# Side-chain requirements of a minibinder against a Bacteroidota response regulatory domain

The starting design is a 68-residue minibinder that lays two helices against a response regulatory domain-containing protein from Bacteroidota. All structures and binding outcomes here are computed predictions, and none has been measured.

Target sequence: MPTKPIVYIIDDDPGVVFLHEIIIQETKLTDHPESYTDAKKALDAILLNDRTDLKLLIFLDINMPKMNGWEFLNELNLKIKKADIKVVMVTSSLSRIDREKCKNYPIVIDFWEKPISEDQAILLQERYSDWFGTTS

Starting binder sequence: SEALRRRFQTAIARKQGEVADAKQDVEDHIAAYGTGGPKRKELEDKIHLHKELQNELAALQILFVRHQ

In silico complex, binder last:
Amino acid sequence: MPTKPIVYIIDDDPGVVFLHEIIIQETKLTDHPESYTDAKKALDAILLNDRTDLKLLIFLDINMPKMNGWEFLNELNLKIKKADIKVVMVTSSLSRIDREKCKNYPIVIDFWEKPISEDQAILLQERYSDWFGTTS
Amino acid sequence: SEALRRRFQTAIARKQGEVADAKQDVEDHIAAYGTGGPKRKELEDKIHLHKELQNELAALQILFVRHQ
């Protein structure tokens, strides 16, 4: 049976986390996103459950205190061994420098400006429909 | 539900404050430095942040109405 991905929302702003939870639920990505306002806690949870049948979709904020999104990606790339991970970077400003930086991380599949739009979430599911295990 | 309604109200109130703070930051910059000169890029960043926060607030408000 194809497994659906576990969806993570990682953003230090609780209002943004809530907003993105609702959008993720309304676009049917998942009914139950895993939300974190602390990047290190999200990283620890992911690493604890690293396994070959795990698919993760991560919506990752760049600017966070203590561990920013780039530091999170570096640790994740270094330490994850088994899980199948796709990351969408989500940022308050679309900068060329950050967009070029995303190219250094093959697990980063897209780079979006906040807030996540319903159309982007729907198009993402269509683009990766085999990975999501969705059929129409 | 009452819990979801309260979560929306809390998120909206918090975001309204952030929008107001970002607006004030733009106004303070203009008062101190004007709209151009060597600090123009810093002003543009502040204006962009204010707009981005307005977009977040608008999205929350739309979803709140949808969930009534």

On the binder's first helix, Leu4, Arg7, Phe8 and Ala11 gather around target Phe18, while Arg14, Lys15 and Glu18 lie by target Asp13 and Pro14. The second helix runs from the target loops bearing Ser92 and Lys114, across target Leu19 and Ile22, to target Glu26 and Glu118. Each step makes one mutation in the current lead, the best binder up to that point.

## The central helical face

The first step mutates binder Ala11 to Lys, at a position where the alanine methyl group rests on target Phe18. The modelled interaction gets much weaker, and no reliable bound arrangement is predicted. A long, charged side chain probably cannot fit so close to the aromatic ring.

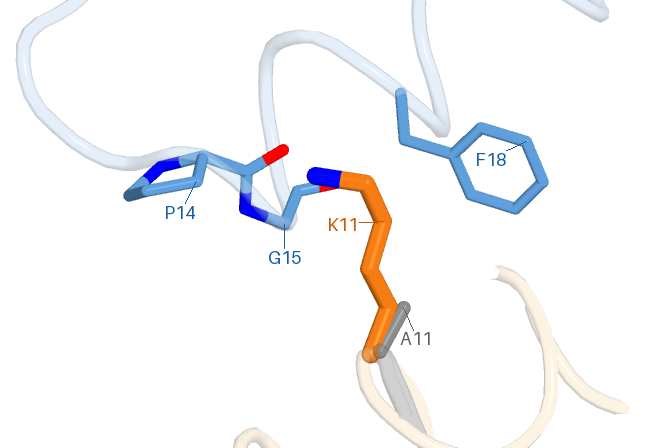
Ala11 to Lys, overlaid on the earlier pose, with the old side chain in gray, the new one in orange and target Pro14, Gly15 and Phe18 in blue. Throughout, dashed lines are the polar contacts of just the one model drawn; the description keeps to bonds found in a majority of the models.

On the second helix, binder Leu60, which lies against target Phe18 and Leu19, is changed to Asp. The result is a far weaker modelled interaction, again without a dependable placement of the binder. Aspartate would give up nonpolar contact and bury a charge, a likely explanation for the loss.

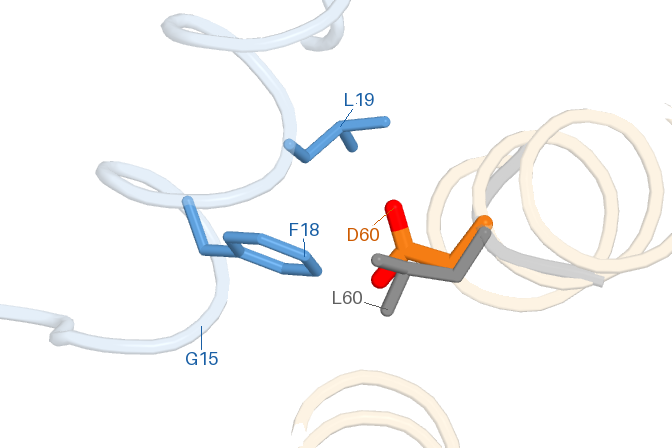
Leu60 to Asp, overlaid on the earlier pose, with target Gly15, Phe18 and Leu19.

Binder Glu56 to Ile replaces a residue that touches target Pro115 and sits near the like charge of target Asp13. The modelled interaction gets much stronger, and this variant becomes the current lead. Ile56 settles against target Val16 and Leu19, although binder Arg14 leaves target Pro14. The gain plausibly combines relief of repulsion with new hydrophobic packing.

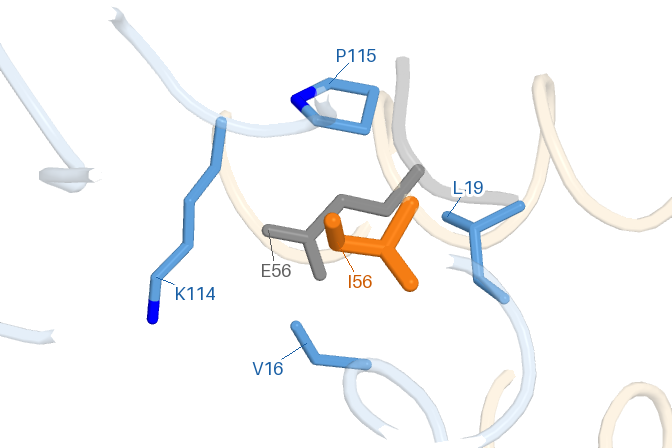
Glu56 to Ile, with target Val16, Leu19, Lys114 and Pro115.

## Around target Phe18 and the acidic rim

Near the binder's amino terminus, Leu4 to Ala shortens a side chain that leans on target Phe18. This weakens the modelled interaction. Ala4 has no consistent contact with the target, suggesting that leucine's reach helps to cover the ring.

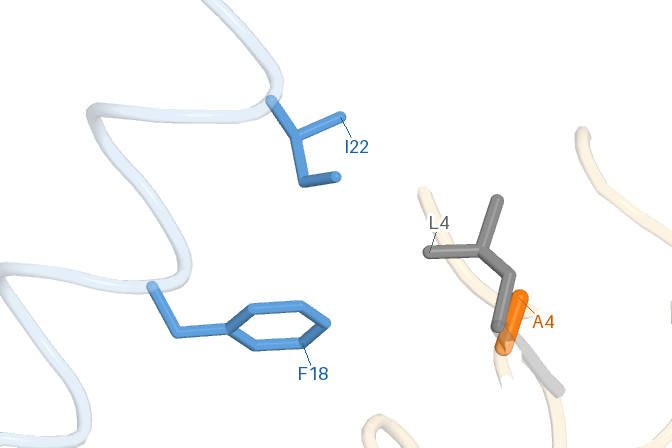
Leu4 to Ala, with target Phe18 and Ile22.

At the other end of the binder, His67 touches and hydrogen-bonds to target Glu26. Mutating His67 to Arg leaves the modelled interaction essentially unchanged, so histidine stays. Arginine forms a salt bridge with the same glutamate, apparently trading one polar contact for another of similar worth.

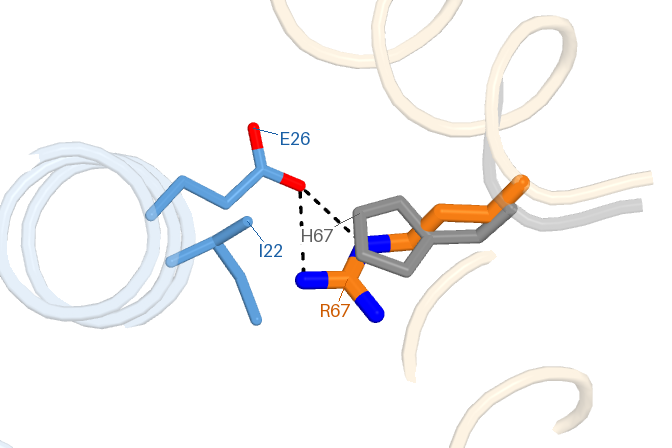
His67 to Arg, with target Ile22 and Glu26.

Binder Glu18 to Asp shortens an acidic side chain lying close to target Asp13. The modelled interaction is about as strong as before, and the mutation is not kept. Asp18 remains near the target carboxylate, so any repulsion presumably persists.

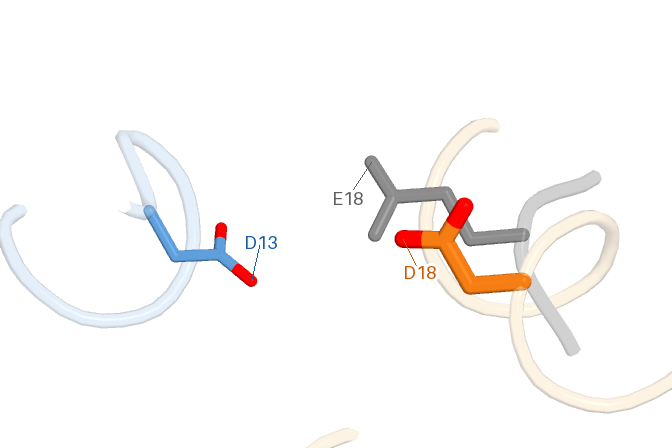
Glu18 to Asp, beside target Asp13.

Binder Arg7 both rests on target Phe18 and forms a salt bridge with target Glu21. With Arg7 to Tyr, the modelled interaction gets much weaker. Tyrosine still meets the ring, but the salt bridge is gone. Binder Phe8 also loses target Ile22 and binder Ala11 loses target Phe18, while binder Leu63 gains target Leu19. The charge pair may help to seat the first helix.

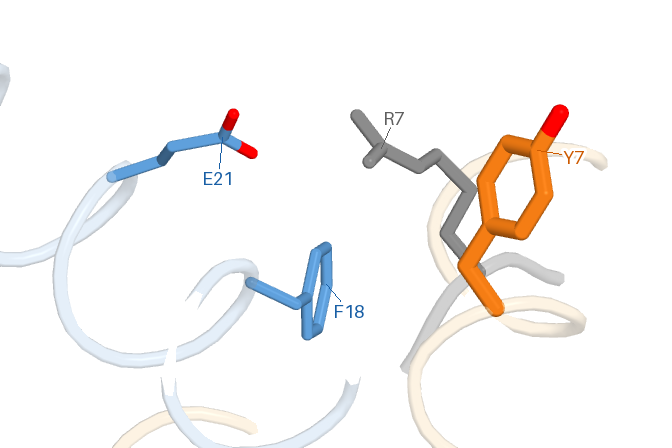
Arg7 to Tyr, with target Phe18 and Glu21.

Binder Leu4 to Phe puts an aromatic ring in place of the leucine on target Phe18. A weaker modelled interaction follows, even though Phe4 reaches both target Phe18 and Ile22. The contacts do not explain the loss, but leucine fares better here than either the smaller or the larger replacement.

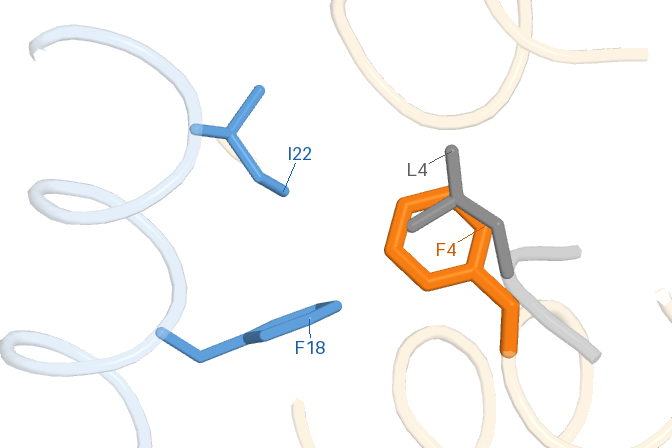
Leu4 to Phe, with target Phe18 and Ile22.

## Along the target helix from Gly15 to Glu26

The next step takes binder Lys15, a salt-bridge partner of target Asp13, to Ile. The modelled interaction strengthens, and Ile15 joins Ile56 in the current lead. The new side chain lies over target Gly15. Elsewhere, binder Arg14 regains target Pro14, binder Glu52 hydrogen-bonds to target Ser92, and binder Ile56 reaches target Lys114. Glycine leaves the helix backbone exposed, and covering it may be worth more than a salt bridge that competes with water.

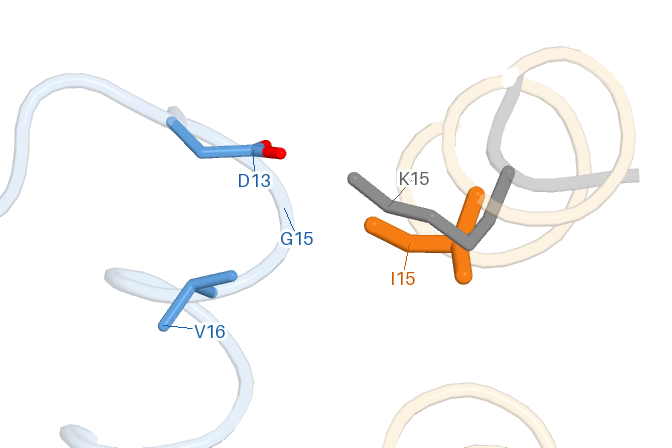
Lys15 to Ile, with target Asp13, Gly15 and Val16.

Binder Arg7 to Val places a short, branched residue where arginine spans target Phe18 and Glu21. Here the modelled interaction becomes far weaker. The binder adopts a different pose, with Val7 against target Leu19 and Ile23, consistent with arginine helping to fix the original alignment.

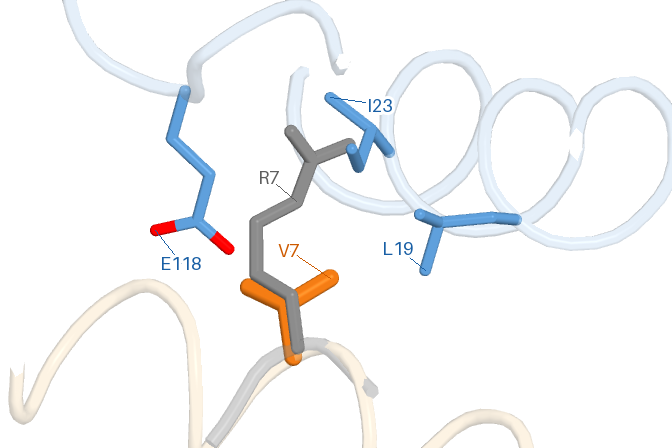
Arg7 to Val, with the earlier binder overlaid on the new pose beside target Leu19, Ile23 and Glu118.

In the current lead, binder Leu63 contacts target Ile22 and Ile23. Changing Leu63 to Phe makes no appreciable difference to the modelled interaction, and leucine is retained. The ring keeps both contacts and extends to target Leu19, Glu26 and Glu118. Any added packing may be offset by covering acidic groups, or this position may simply contribute little.

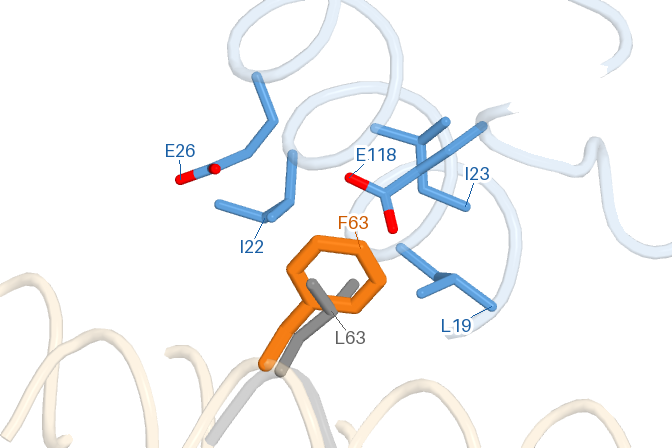
Leu63 to Phe, with target Leu19, Ile22, Ile23, Glu26 and Glu118.

## The hydrophobic core

Binder Phe8 to Leu exchanges the ring that lies on target Phe18 and Ile22 for a smaller aliphatic group. The modelled interaction weakens sharply. Leu8 keeps only target Phe18, while binder Leu60 loses that ring and binder His67 no longer rests against target Glu26. Binder Glu52 swaps its hydrogen bond to target Ser92 for a salt bridge with target Lys114. The bulk of phenylalanine thus seems to support the seating of both helices.

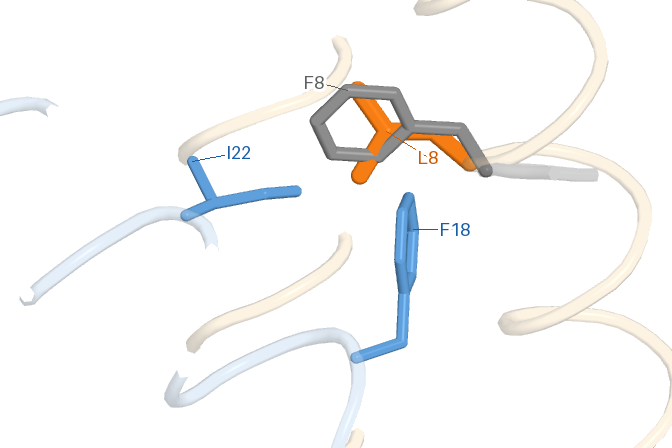
Phe8 to Leu, with target Phe18 and Ile22.

Binder Ile56, now nestled among target Val16, Leu19, Lys114 and Pro115, is next mutated to Tyr. This gives a much weaker modelled interaction. Tyrosine keeps these neighbours except for target Leu19, and binder Glu52 loses both its hydrogen bond to target Ser92 and its contact with target Lys114. Since neither glutamate nor tyrosine engages target Leu19, the site appears to suit a compact nonpolar residue that does.

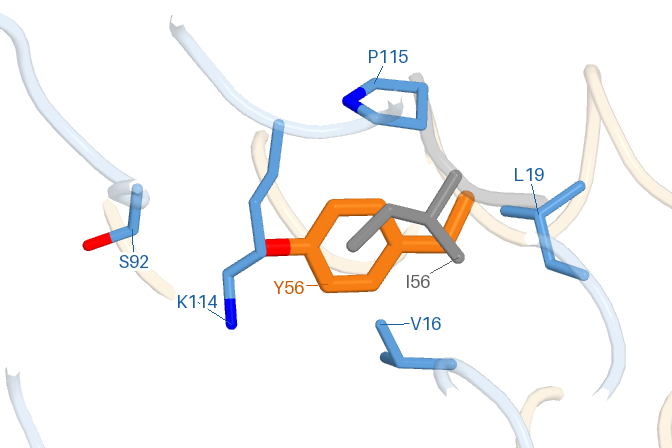
Ile56 to Tyr, with target Val16, Leu19, Ser92, Lys114 and Pro115.

Binder Leu60 to Trp enlarges the side chain facing target Phe18 and Leu19. The modelled interaction gets far weaker. Tryptophan touches the same residues, but binder Arg7 loses its salt bridge to target Glu21, and binder Ala11 and Arg14 part from target Phe18 and Pro14, respectively. The indole probably wedges the first helix away, so size appears to matter here as well as hydrophobicity.

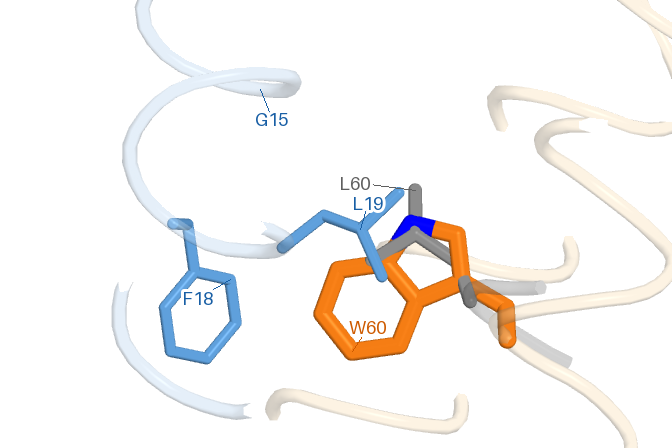
Leu60 to Trp, with target Gly15, Phe18 and Leu19.

## The Ser92 loop and the margins of the target site

Binder Glu52 hydrogen-bonds to target Ser92 and lies against both that serine and target Lys114. On mutation of Glu52 to Val, the modelled interaction gets stronger, and the current lead takes up Val52 alongside Ile15 and Ile56. Valine gives up the hydrogen bond but fits against target Ser92, Glu113 and Lys114, while binder His48 loses target Ser93 and binder Ile56 loses target Val16. A small neutral group is probably easier to bury beside target Glu113 than another carboxylate.

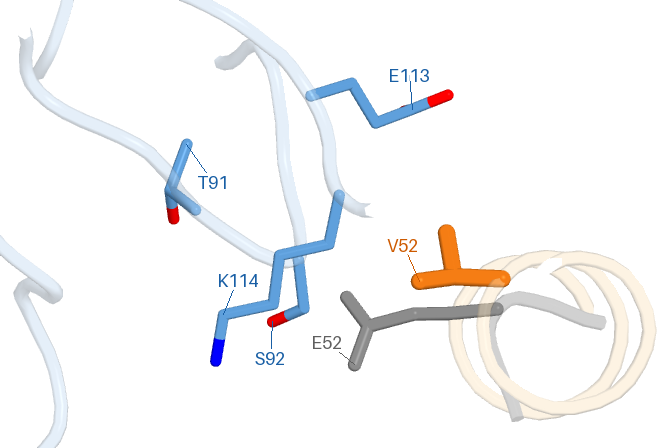
Glu52 to Val, with target Thr91, Ser92, Glu113 and Lys114.

Binder Arg7 to Ser substitutes a small polar residue for the partner of target Phe18 and Glu21. Relative to the current lead, the modelled interaction is much weaker. The binder sits differently, with Ser7 touching target Ile23 and hydrogen-bonding to target Glu26. Polarity alone apparently cannot stand in for arginine's length and charge.

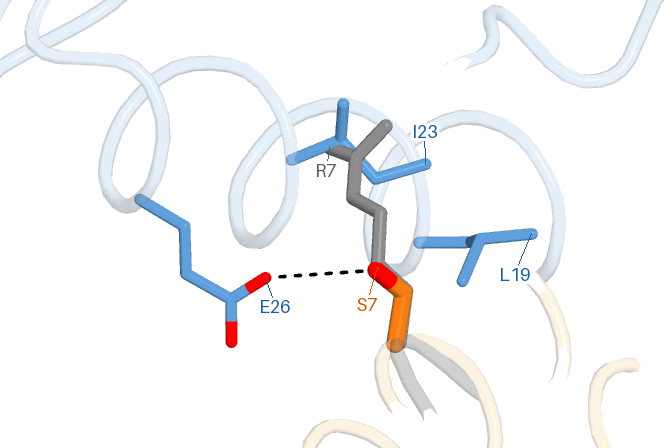
Arg7 to Ser, with the earlier binder overlaid on the new pose beside target Leu19, Ile23 and Glu26.

Binder Arg7 to Pro brings a cyclic residue to the same position next to target Phe18 and Glu21. A large weakening of the modelled interaction results. Pro7 meets target Ile23 in an altered pose. Proline may distort the helix, but the missing salt bridge is common to all the replacements of Arg7 and offers the simpler explanation.

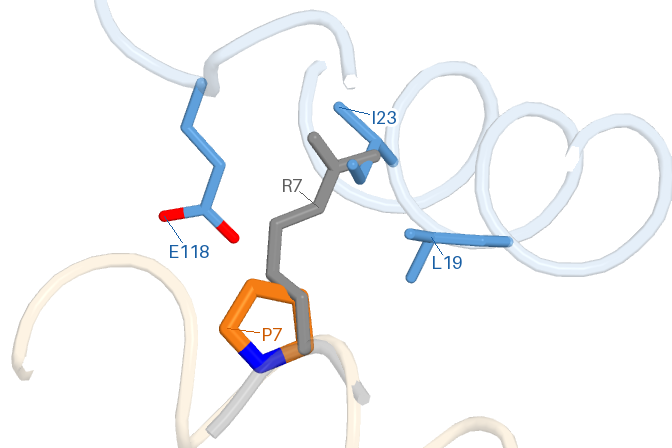
Arg7 to Pro, with the earlier binder overlaid on the new pose beside target Leu19, Ile23 and Glu118.

Binder Arg14 to His alters the side chain resting on target Pro14. The modelled interaction holds about level, and arginine stays. Histidine keeps the proline contact and adds a hydrogen bond to target Asp13, while binder Ile56 regains target Val16. The new bond may do little more than replace one made with water.

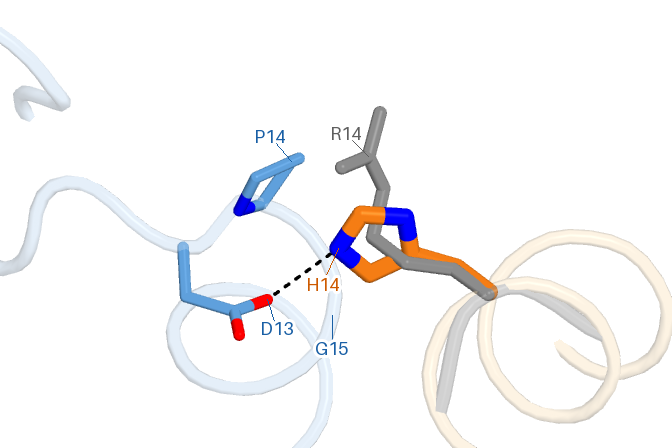
Arg14 to His, with target Asp13, Pro14 and Gly15.

Binder Leu63 to Ala trims a residue that now contacts only target Ile22. The modelled interaction is neither clearly stronger nor weaker, and the current lead stands. Ala63 merely grazes that isoleucine, and binder Ile56 again picks up target Val16. With alanine and phenylalanine both tolerated, position 63 seems to carry little of the interface.

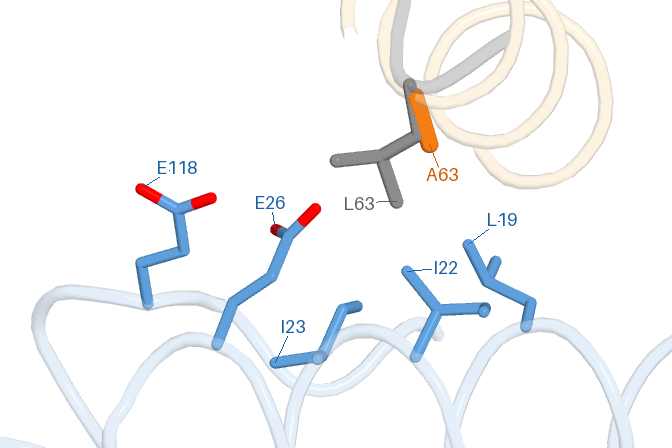
Leu63 to Ala, with target Leu19, Ile22, Ile23, Glu26 and Glu118.

## The interface as a whole

The best design overall combines Lys15 to Ile, Glu52 to Val and Glu56 to Ile. Its modelled interaction is much stronger than that of the starting design, and its interface is predicted with confidence.

Final binder sequence: SEALRRRFQTAIARIQGEVADAKQDVEDHIAAYGTGGPKRKELEDKIHLHKVLQNILAALQILFVRHQ

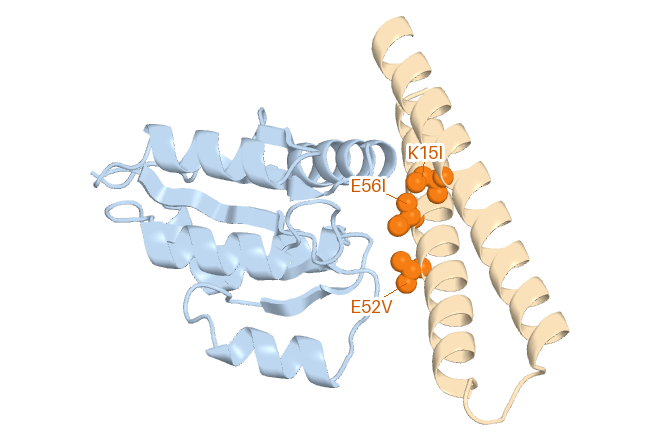
The final complex, with the target in pale blue, the binder in pale orange and the mutated binder side chains Ile15, Val52 and Ile56 as orange spheres.

The predictions favor a closely fitted nonpolar surface over target Phe18, Leu19 and Ile22, formed by binder Leu4, Phe8, Ala11 and Leu60. Beside it they favor arginine at binder position 7, long enough to lie on target Phe18 while pairing with target Glu21. They also prefer compact, branched hydrophobic residues to the original charged ones at binder positions 15, 52 and 56: isoleucine over target Gly15, valine by target Ser92 and Glu113, and isoleucine between target Leu19 and Pro115. Binder positions 14, 18, 63 and 67 tolerate the substitutions examined, without predicted benefit.

On this evidence, a binder should avoid charge at positions 11 and 60, bulky aromatics at 4, 56 and 60, smaller side chains at 4 and 8, and the loss of Arg7. Predicted binding to this target depends on matching the size and chemistry of each side chain to its site, and touching more of the target is not enough.